The target is the BRCT domain of DNA ligase from Pelotomaculum thermopropionicum.

Target sequence: EGGGPLNGKVFVLTGVLKDFSRQQAQELIESLGGRISSSVSRNTDFVVAGENPGSKYEKALTLGVKILDENEFRELTGRK

Starting nanobody, numbered sequentially along the chain: EVQLVESGGGLVQAGGSLRLSCVASGIMIDTHTLAWYRQPPGNERDWVATIEGERTSYADSVKGRFTVSRDNAKNTLYLQMNSLEPEDTATYYCWDLYNIIWGQGTLVTVSS

A model of the two together, with the target as the first chain:
């Protein structure tokens, strides 16, 4: 397999996504070569923030990690 | 501000080669994850290749035939396409992962 467009990218999910369960979002990210982490660190590439995000959102702001809303996540993963 | 402009598409016979260019403005491409996608007529966009730093990756359908590279001095991403086949016919787009932005696309038509 040649990887995918998200190959090597680390994601953290926070909050509630309108159109994806956490499992659906994880499976989509993994199918495109990315992986999920349970905590935000300087090695995190993206935090996907749904509604009512918690402390992971604030940590992303503190560490300067890119935060995506659900529309941006859809665009990134090719889901309209 | 951030813009990606593709060029270099055209009509080419099967077995031929083309090099596509994507000139970026508003970003420094050496620090970004950039990709090429293509959209065959009447179909969805398909991932082709990604470059980040020195790392590259390719879709299985193009491995060994296409090479992604960049020239940081010209702020330009390239896609060298060799051994072209009719199924490579598509509009090719460059993509900046972190800004979530597409170029306008450049059409490649491969005739048999």
């Amino acid at each position: 397999e040649g990887g995918g467009p998200l190959n090597g990218k680390v994601f953290v999910l926070t909050g509630v996504l309108k159109d994806f369960s956490r499992q659906q979002a994880q499976e989509l990210i993994e199918s495109l070569g990315g992986r999920i982490s349970s905590s935000v660190s300087r090695n995190t590439d993206f935090v996907v923030a749904g509604e009512n995000p918690g402390s992971k959102y604030e940590k992303a702001l503190t560490l300067g990690v890119k935060i995506l809303d659900e529309n941006e996540f859809r665009e990134l993963t090719g889901r309209k | 501000e951030v813009q990606l402009v593709e060029s270099g598409g055209g009509l080419v016979q099967a077995g031929g080669s083309l090099r596509l260019s994507c000139v970026a403005s508003g970003i420094m491409i050496d620090t970004h994850t950039l990709a090429w996608y293509r959209q065959p007529p009447g179909n969805e966009r398909d991932w082709v290749a990604t470059i980040e730093g020195e790392r590259t990756s390719y879709a299985d359908s193009v491995k060994g035939r296409f090479t992604v590279s960049r020239d940081n001095a010209k702020n330009t991403l390239y896609l060298q396409m060799n051994s072209l086949e009719p199924e490579d016919t598509a509009t090719y787009y460059c993509w900046d992962l972190y800004n979530i932005i597409w170029g306008q696309g450049t059409l490649v038509t491969v005739s048999s």

All structures and outcomes described here are computed predictions, and none comes from an experiment.

The first round makes the substitution Leu97→Glu in the binder's CDR3. The starting design, which serves as the baseline, has no reliable pose on the target, so Leu97 has no known partners. The change is computed to be unfavorable. The variant also lacks a reliable pose, leaving no contacts to explain the result.

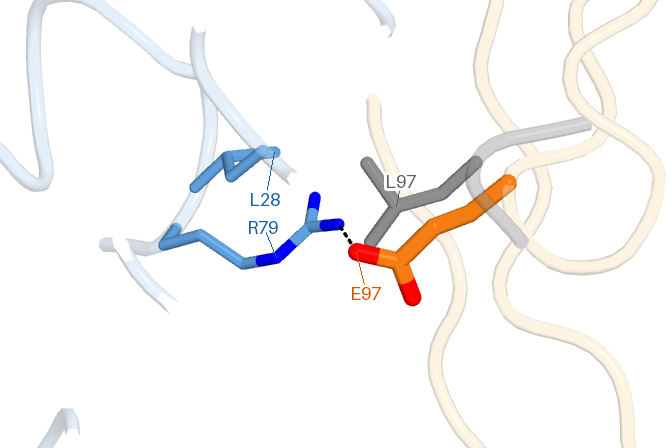
Leu97→Glu near target Leu28 and Arg79, with the old binder laid onto the new pose, the old side chain gray, the new one orange and target residues blue. Here and below, any dashes link polar atoms that lie close in one sampled model; the text follows the consensus of the predictions, so the two can differ.

Next comes Thr50→Ile in CDR2, which trades a hydroxyl group for more hydrocarbon at another residue without assignable contacts. The variant is inferior by the score. Its placement remains uncertain, so no structural reason can be given.

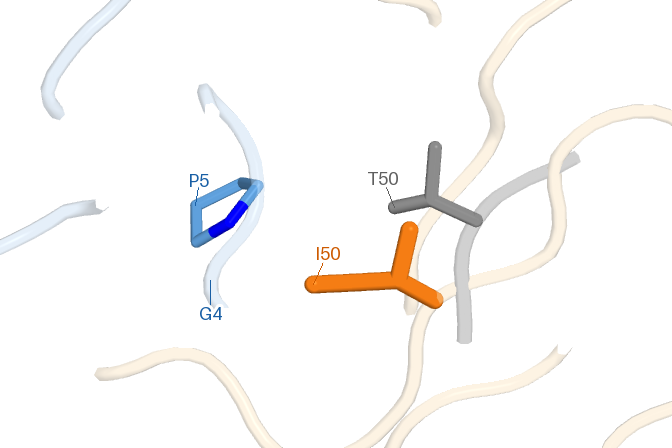
Thr50→Ile with target Gly4 and Pro5.

Tyr98→Glu replaces an aromatic CDR3 residue, likewise without known partners, with an acid. This is computed to be favorable, and the variant becomes the baseline. A credible pose now emerges, with Glu98 grazing target Lys66 and the neighboring binder Leu97 resting on target Lys9 and Phe46. A negative charge plausibly suits this lysine-bearing surface, although the direct contact is light.

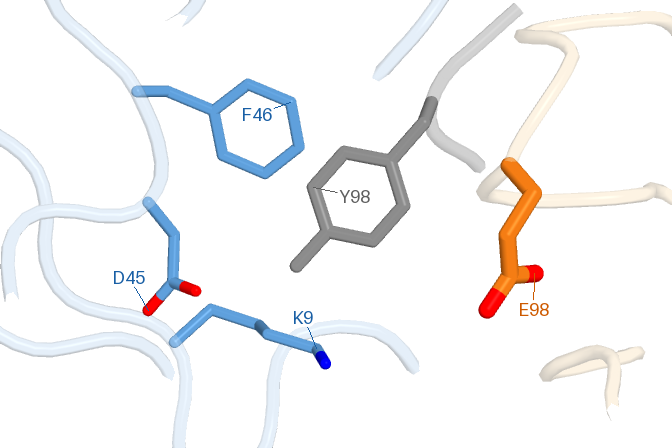
Tyr98→Glu with target Lys9, Asp45 and Phe46.

The following round combines Ala35→Val in CDR1, Ser57→Val in CDR2, and Leu97→Ile and Glu98→Lys in CDR3. In the baseline, Ala35 brushes target Pro5, Ser57 brushes target Gly3 and Gly4, and Leu97 and Glu98 make the contacts just described. The combination is far inferior by the score. The model can no longer place the binder with confidence. Lys98 might repel target Lys66, but this round cannot separate the effects of the substitutions.

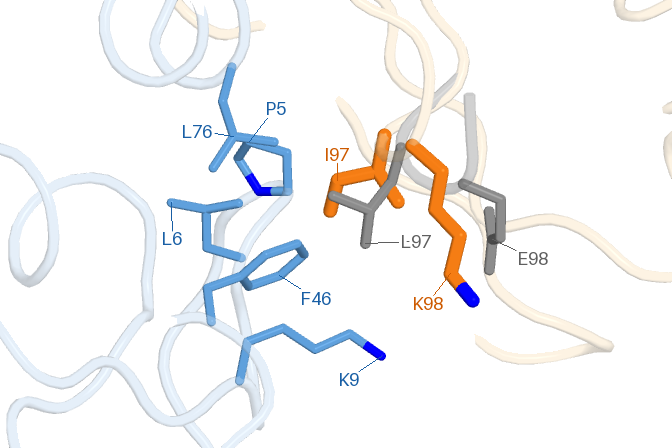
Leu97→Ile and Glu98→Lys, laid onto the earlier design's pose, with target Pro5, Lys9, Phe46 and Leu76.

Leu97→Ile is then made alone, at the residue lying against the target's strand residues Lys9 and Phe46. It is computed to be strongly unfavorable, and the pose dissolves. Isoleucine is as hydrophobic as leucine but branches closer to the backbone, so this site probably selects for shape as well as nonpolar character.

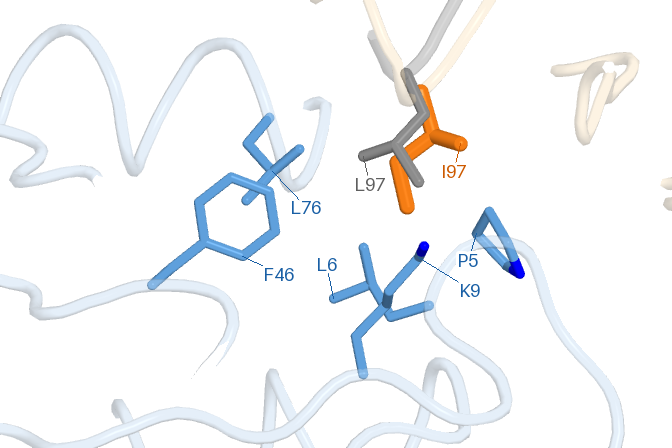
Leu97→Ile with target Pro5, Leu6, Lys9, Phe46 and Leu76.

In CDR1, Thr33→Tyr enlarges a residue that only skims target Pro5. By the score the variant is much inferior, and it has no dependable pose. There may be too little room for a ring beside the target's N-terminal loop.

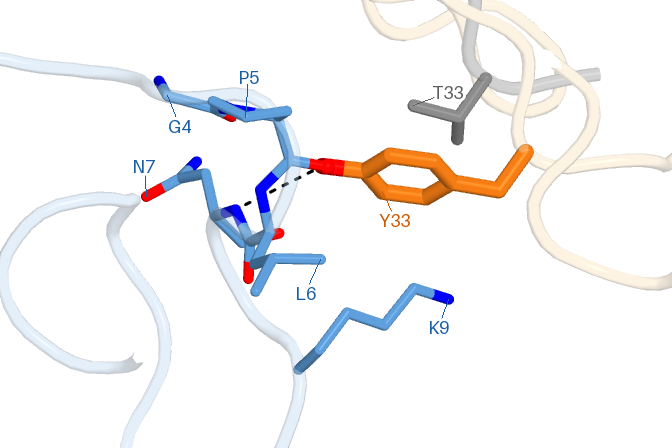
Thr33→Tyr with target Gly4, Pro5, Leu6, Asn7 and Lys9.

Another round joins Thr50→Gly, Ser57→Asp, Leu97→His and Ile100→Val. Thr50 lies against target Pro5, Ser57 near target Gly3 and Gly4, Leu97 against target Lys9 and Phe46, and CDR3's Ile100 against the target's helical Glu75 and Leu76. Together they are computed to be highly unfavorable. No reliable pose survives, perhaps because nonpolar packing is trimmed or made more polar in several places at once.

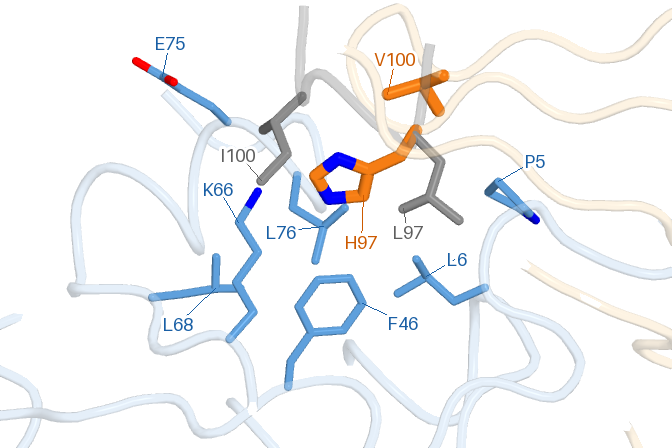
Leu97→His and Ile100→Val with target Pro5, Phe46, Lys66, Glu75 and Leu76.

Ala35→Gly, Trp95→Leu, Glu98→Asp and Ile100→Tyr are also made together. Trp95, in CDR3, sits against target Pro5 and Leu76, while Ala35, Glu98 and Ile100 meet target Pro5, Lys66 and the Glu75–Leu76 pair, respectively. The result is far inferior by the score, and the binder's position again becomes uncertain. Removing the broad indole ring could be costly, but any of these changes may contribute.

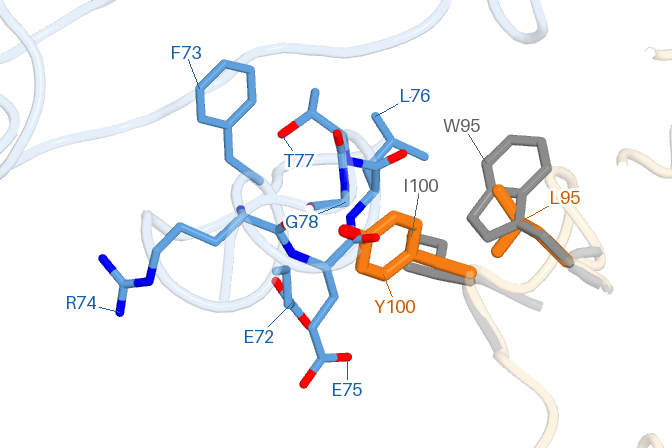
Ile100→Tyr and Trp95→Leu, laid onto the earlier design's pose, with target residues Glu72 through Gly78.

Thr50→Tyr puts an aromatic side chain where threonine rests on target Pro5. The substitution is computed to be strongly favorable and is carried into a new baseline. Tyr50 covers both Gly4 and Pro5 of the target and hydrogen-bonds to the Gly4 backbone. Nearby, binder Ala35 settles against Pro5, while Trp95 exchanges its packing on target Leu76 for packing on Leu6 and a hydrogen bond to the Leu76 backbone. Glycine leaves its backbone exposed and proline stacks well against aromatic rings, which probably explains why tyrosine suits this loop.

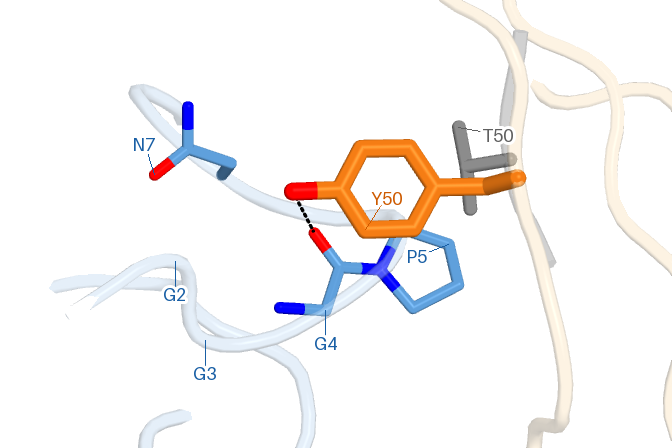
Thr50→Tyr with target Gly2, Gly3, Gly4, Pro5 and Asn7.

Ala35→Val is now made by itself, adding bulk to the residue that sits against target Pro5. The score rates the variant as much inferior. It loses its defined pose, suggesting that alanine's methyl group already fills the space beside the proline.

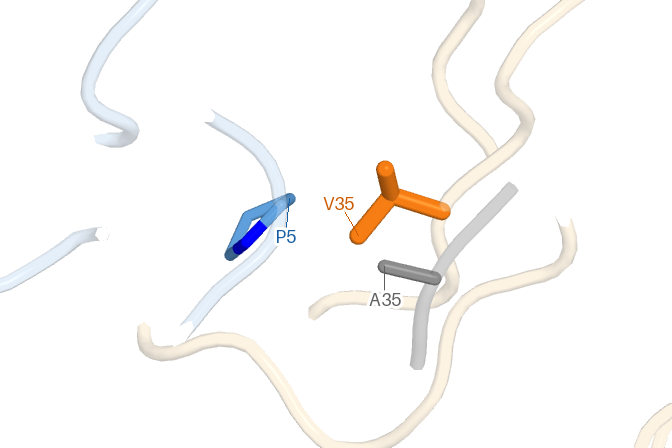
Ala35→Val with target Pro5.

The next set comprises Met28→Asn and Asp30→Ser in CDR1, Arg55→Leu in CDR2 and Asn99→Pro in CDR3. Of the old residues, only Arg55 reaches the target, lightly, at Asn7. The set is computed to be favorable, and all of it enters the baseline. None of the new residues makes a lasting contact, so the contacts do not explain the gain. Proline might stiffen CDR3, but no single substitution can be credited.

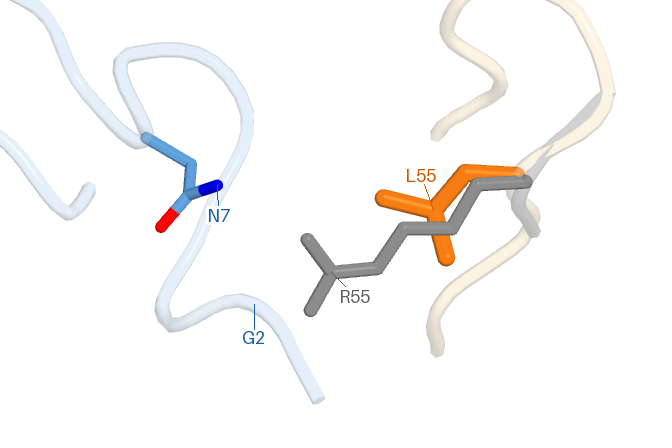
Arg55→Leu with target Gly2 and Asn7.

Tyr50→Thr, Leu55→Arg, Thr56→Leu and Glu98→Arg follow as a group. Tyr50 holds the target's Gly4 and Pro5, Leu55 and Thr56 have no stable partners, and Glu98 by now forms a salt bridge with target Lys66. This variant is far inferior by the score.

Thr50 keeps the packing but loses the hydrogen bond, Arg55 grazes target Asn7, and Leu56 stays out of contact. Arg98 turns to target Asp45, forming a salt bridge and a backbone hydrogen bond, and leans on target Phe46. Binder Glu52 also pairs with target Lys9. These gains apparently fail to offset the losses, which include the packing of binder Ala35 on Pro5 and a salt bridge from framework Lys63 to target Glu1.

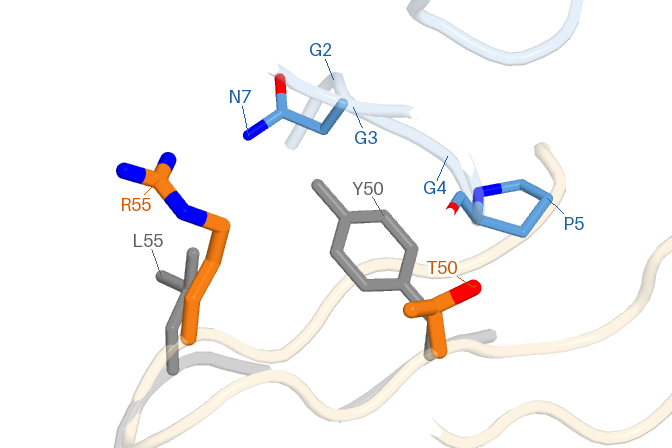
Tyr50→Thr and Leu55→Arg with target Gly2, Gly3, Gly4, Pro5 and Asn7.

Trp95→Phe shrinks the ring that lies on target Pro5 and Leu6 and hydrogen-bonds to the Leu76 backbone. The computed effect is unfavorable. Phe95 makes only glancing contact with Pro5 and Leu76, and binder Tyr50 loses its bond to target Gly4. With less surface and no side-chain donor, phenylalanine seems unable to span the target's loop and helix as well.

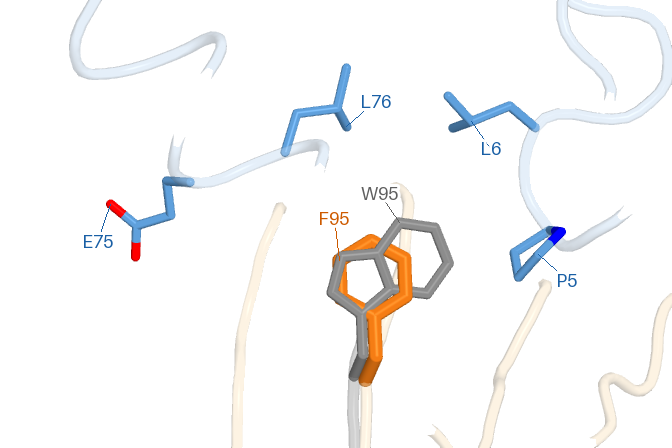
Trp95→Phe with target Pro5, Leu6, Glu75 and Leu76.

Tyr50→Thr is then made alone, removing the ring that covers target Gly4 and Pro5 and the hydrogen bond to Gly4. The variant is inferior by the score. Thr50 still meets both residues, and binder Ser57 picks up a bond to the Gly4 backbone. However, binder Ala35 and Tyr37 slip off Pro5, and Trp95 shifts from target Leu6 to Leu76. Tyrosine thus appears to help seat the loop against its neighbors. The loss is smaller than in the grouped round, implying that the other substitutions there added to the cost.

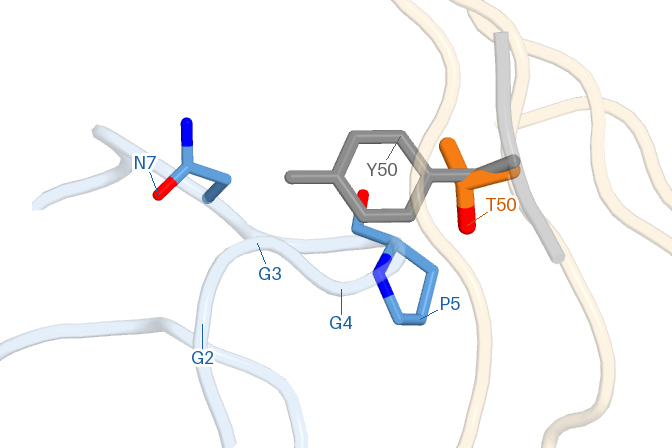
Tyr50→Thr with target Gly2, Gly3, Gly4, Pro5 and Asn7.

In CDR2, Glu52→Phe replaces an acid that just reaches target Asn7. It is computed to be unfavorable. Phe52 finds no lasting partner, and both the Tyr50 hydrogen bond and the bridge from binder Lys63 to target Glu1 disappear. A hydrophobic ring probably has little to gain at this polar edge and may unsettle the target's loop.

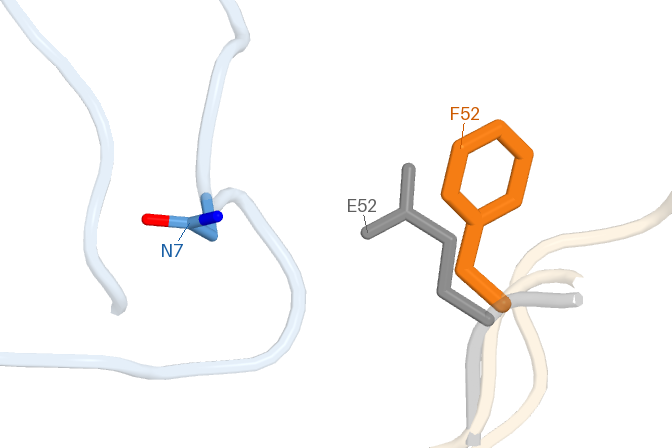
Glu52→Phe with target Asn7.

Thr33→Glu introduces a charge at the CDR1 position that lightly meets target Pro5. By the score, the variant is greatly inferior. Glu33 forms a salt bridge with target Lys9, but the bonds from binder Tyr50 to Gly4 and from Lys63 to Glu1 are lost. Since tyrosine also fares poorly here, the position may need a compact residue that leaves the loop undisturbed.

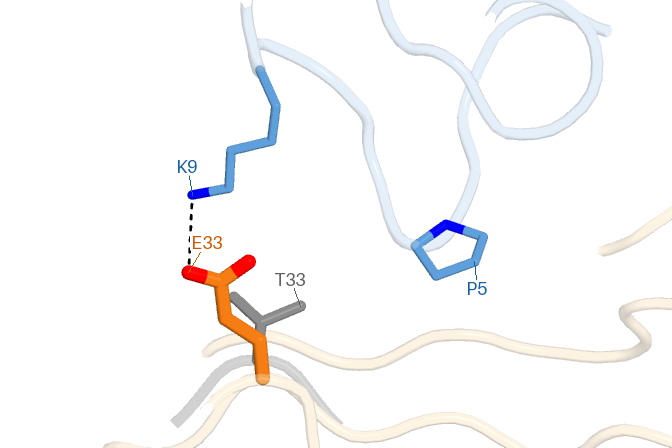
Thr33→Glu with target Pro5 and Lys9.

Trp95→Met puts a flexible chain in place of the indole that contacts target Pro5, Leu6 and the Leu76 backbone. The change is computed to be severely unfavorable, and no trustworthy pose remains. Methionine is hydrophobic, but it lacks the flat face and hydrogen-bond donor that this site appears to use.

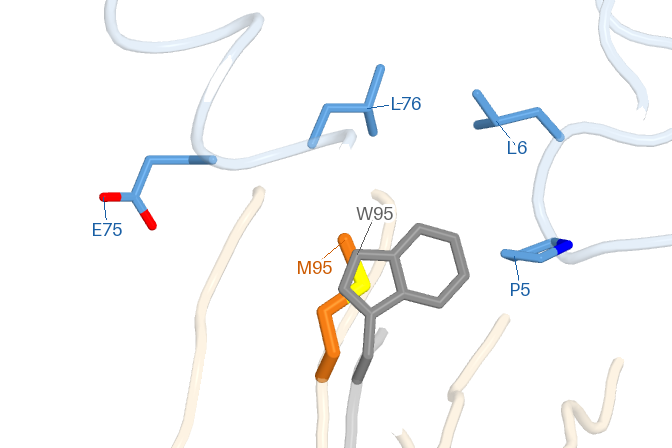
Trp95→Met with target Pro5, Leu6, Glu75 and Leu76.

Tyr50→Arg places a long, charged side chain where the ring engages target Gly4 and Pro5. The score marks it as far inferior. Arg50 retains only the Pro5 contact, binder Ala35 leaves the proline, and the Lys63 salt bridge breaks, although Glu98 gains packing on target Lys66. Length and hydrogen-bonding capacity seem to be poor replacements for a rigid ring on this uncharged stretch.

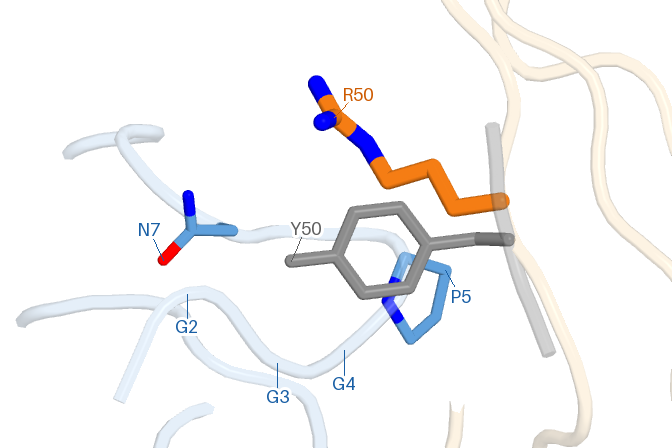
Tyr50→Arg with target Gly2, Gly3, Gly4, Pro5 and Asn7.

Trp95→Tyr offers a different polar aromatic residue at the site between target Pro5, Leu6 and Leu76. This is computed to be unfavorable. Tyr95 preserves the hydrogen bond to the Leu76 backbone but gives up the packing on Pro5 and Leu6, and binder Tyr50 loses its bond to Gly4. Taken with phenylalanine and methionine, this suggests that an aromatic ring limits the loss, while only tryptophan supplies both the breadth and the donor.

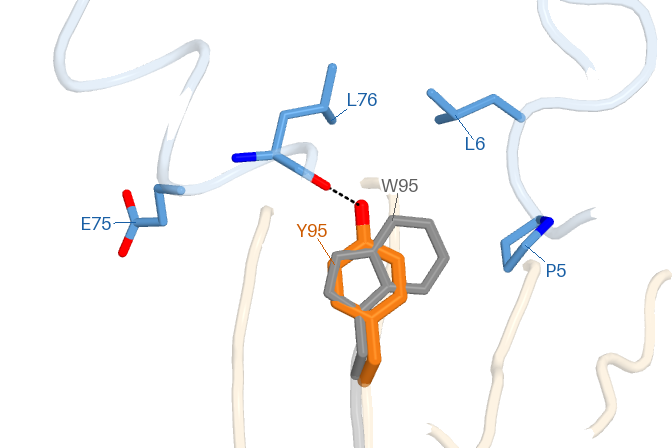
Trp95→Tyr with target Pro5, Leu6, Glu75 and Leu76.

The best design overall carries Met28→Asn, Asp30→Ser, Thr50→Tyr, Arg55→Leu, Tyr98→Glu and Asn99→Pro. It is far superior to the start by the score, and its interface is predicted with confidence.

Final sequence: EVQLVESGGGLVQAGGSLRLSCVASGINISTHTLAWYRQPPGNERDWVAYIEGELTSYADSVKGRFTVSRDNAKNTLYLQMNSLEPEDTATYYCWDLEPIIWGQGTLVTVSS

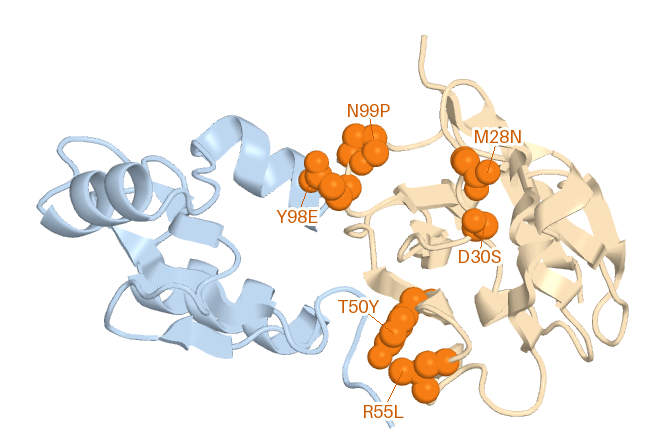
The whole final complex, with the target pale blue, the binder pale orange and side chains that differ from the start shown as orange spheres.

The predictions favor a binder that encloses the target's Gly3–Leu6 loop, especially Pro5, with aromatic side chains. They prefer tyrosine at binder position 50 and tryptophan at 95, each combining packing with a hydrogen bond to the target backbone, and a small alanine at 35. Framework Tyr37 and Trp47 complete the enclosure. On the target's C-terminal side, binder Ile100 rests on Glu75 and Leu76, Trp102 bonds to the Glu75 backbone and covers Gly78, and Glu44 and the backbone of Arg45 engage Arg79, although none of these is varied alone. At the edges, binder Glu98 pairs with target Lys66, and binder Lys63 pairs with target Glu1 despite the like charge of nearby binder Asp60.

The predictions disfavor larger residues at binder positions 33 and 35, isoleucine or glutamate in place of Leu97, phenylalanine at 52, and every replacement tried for Tyr50 or Trp95. They also count against new salt bridges that come at the expense of the fit around Gly4 and Pro5.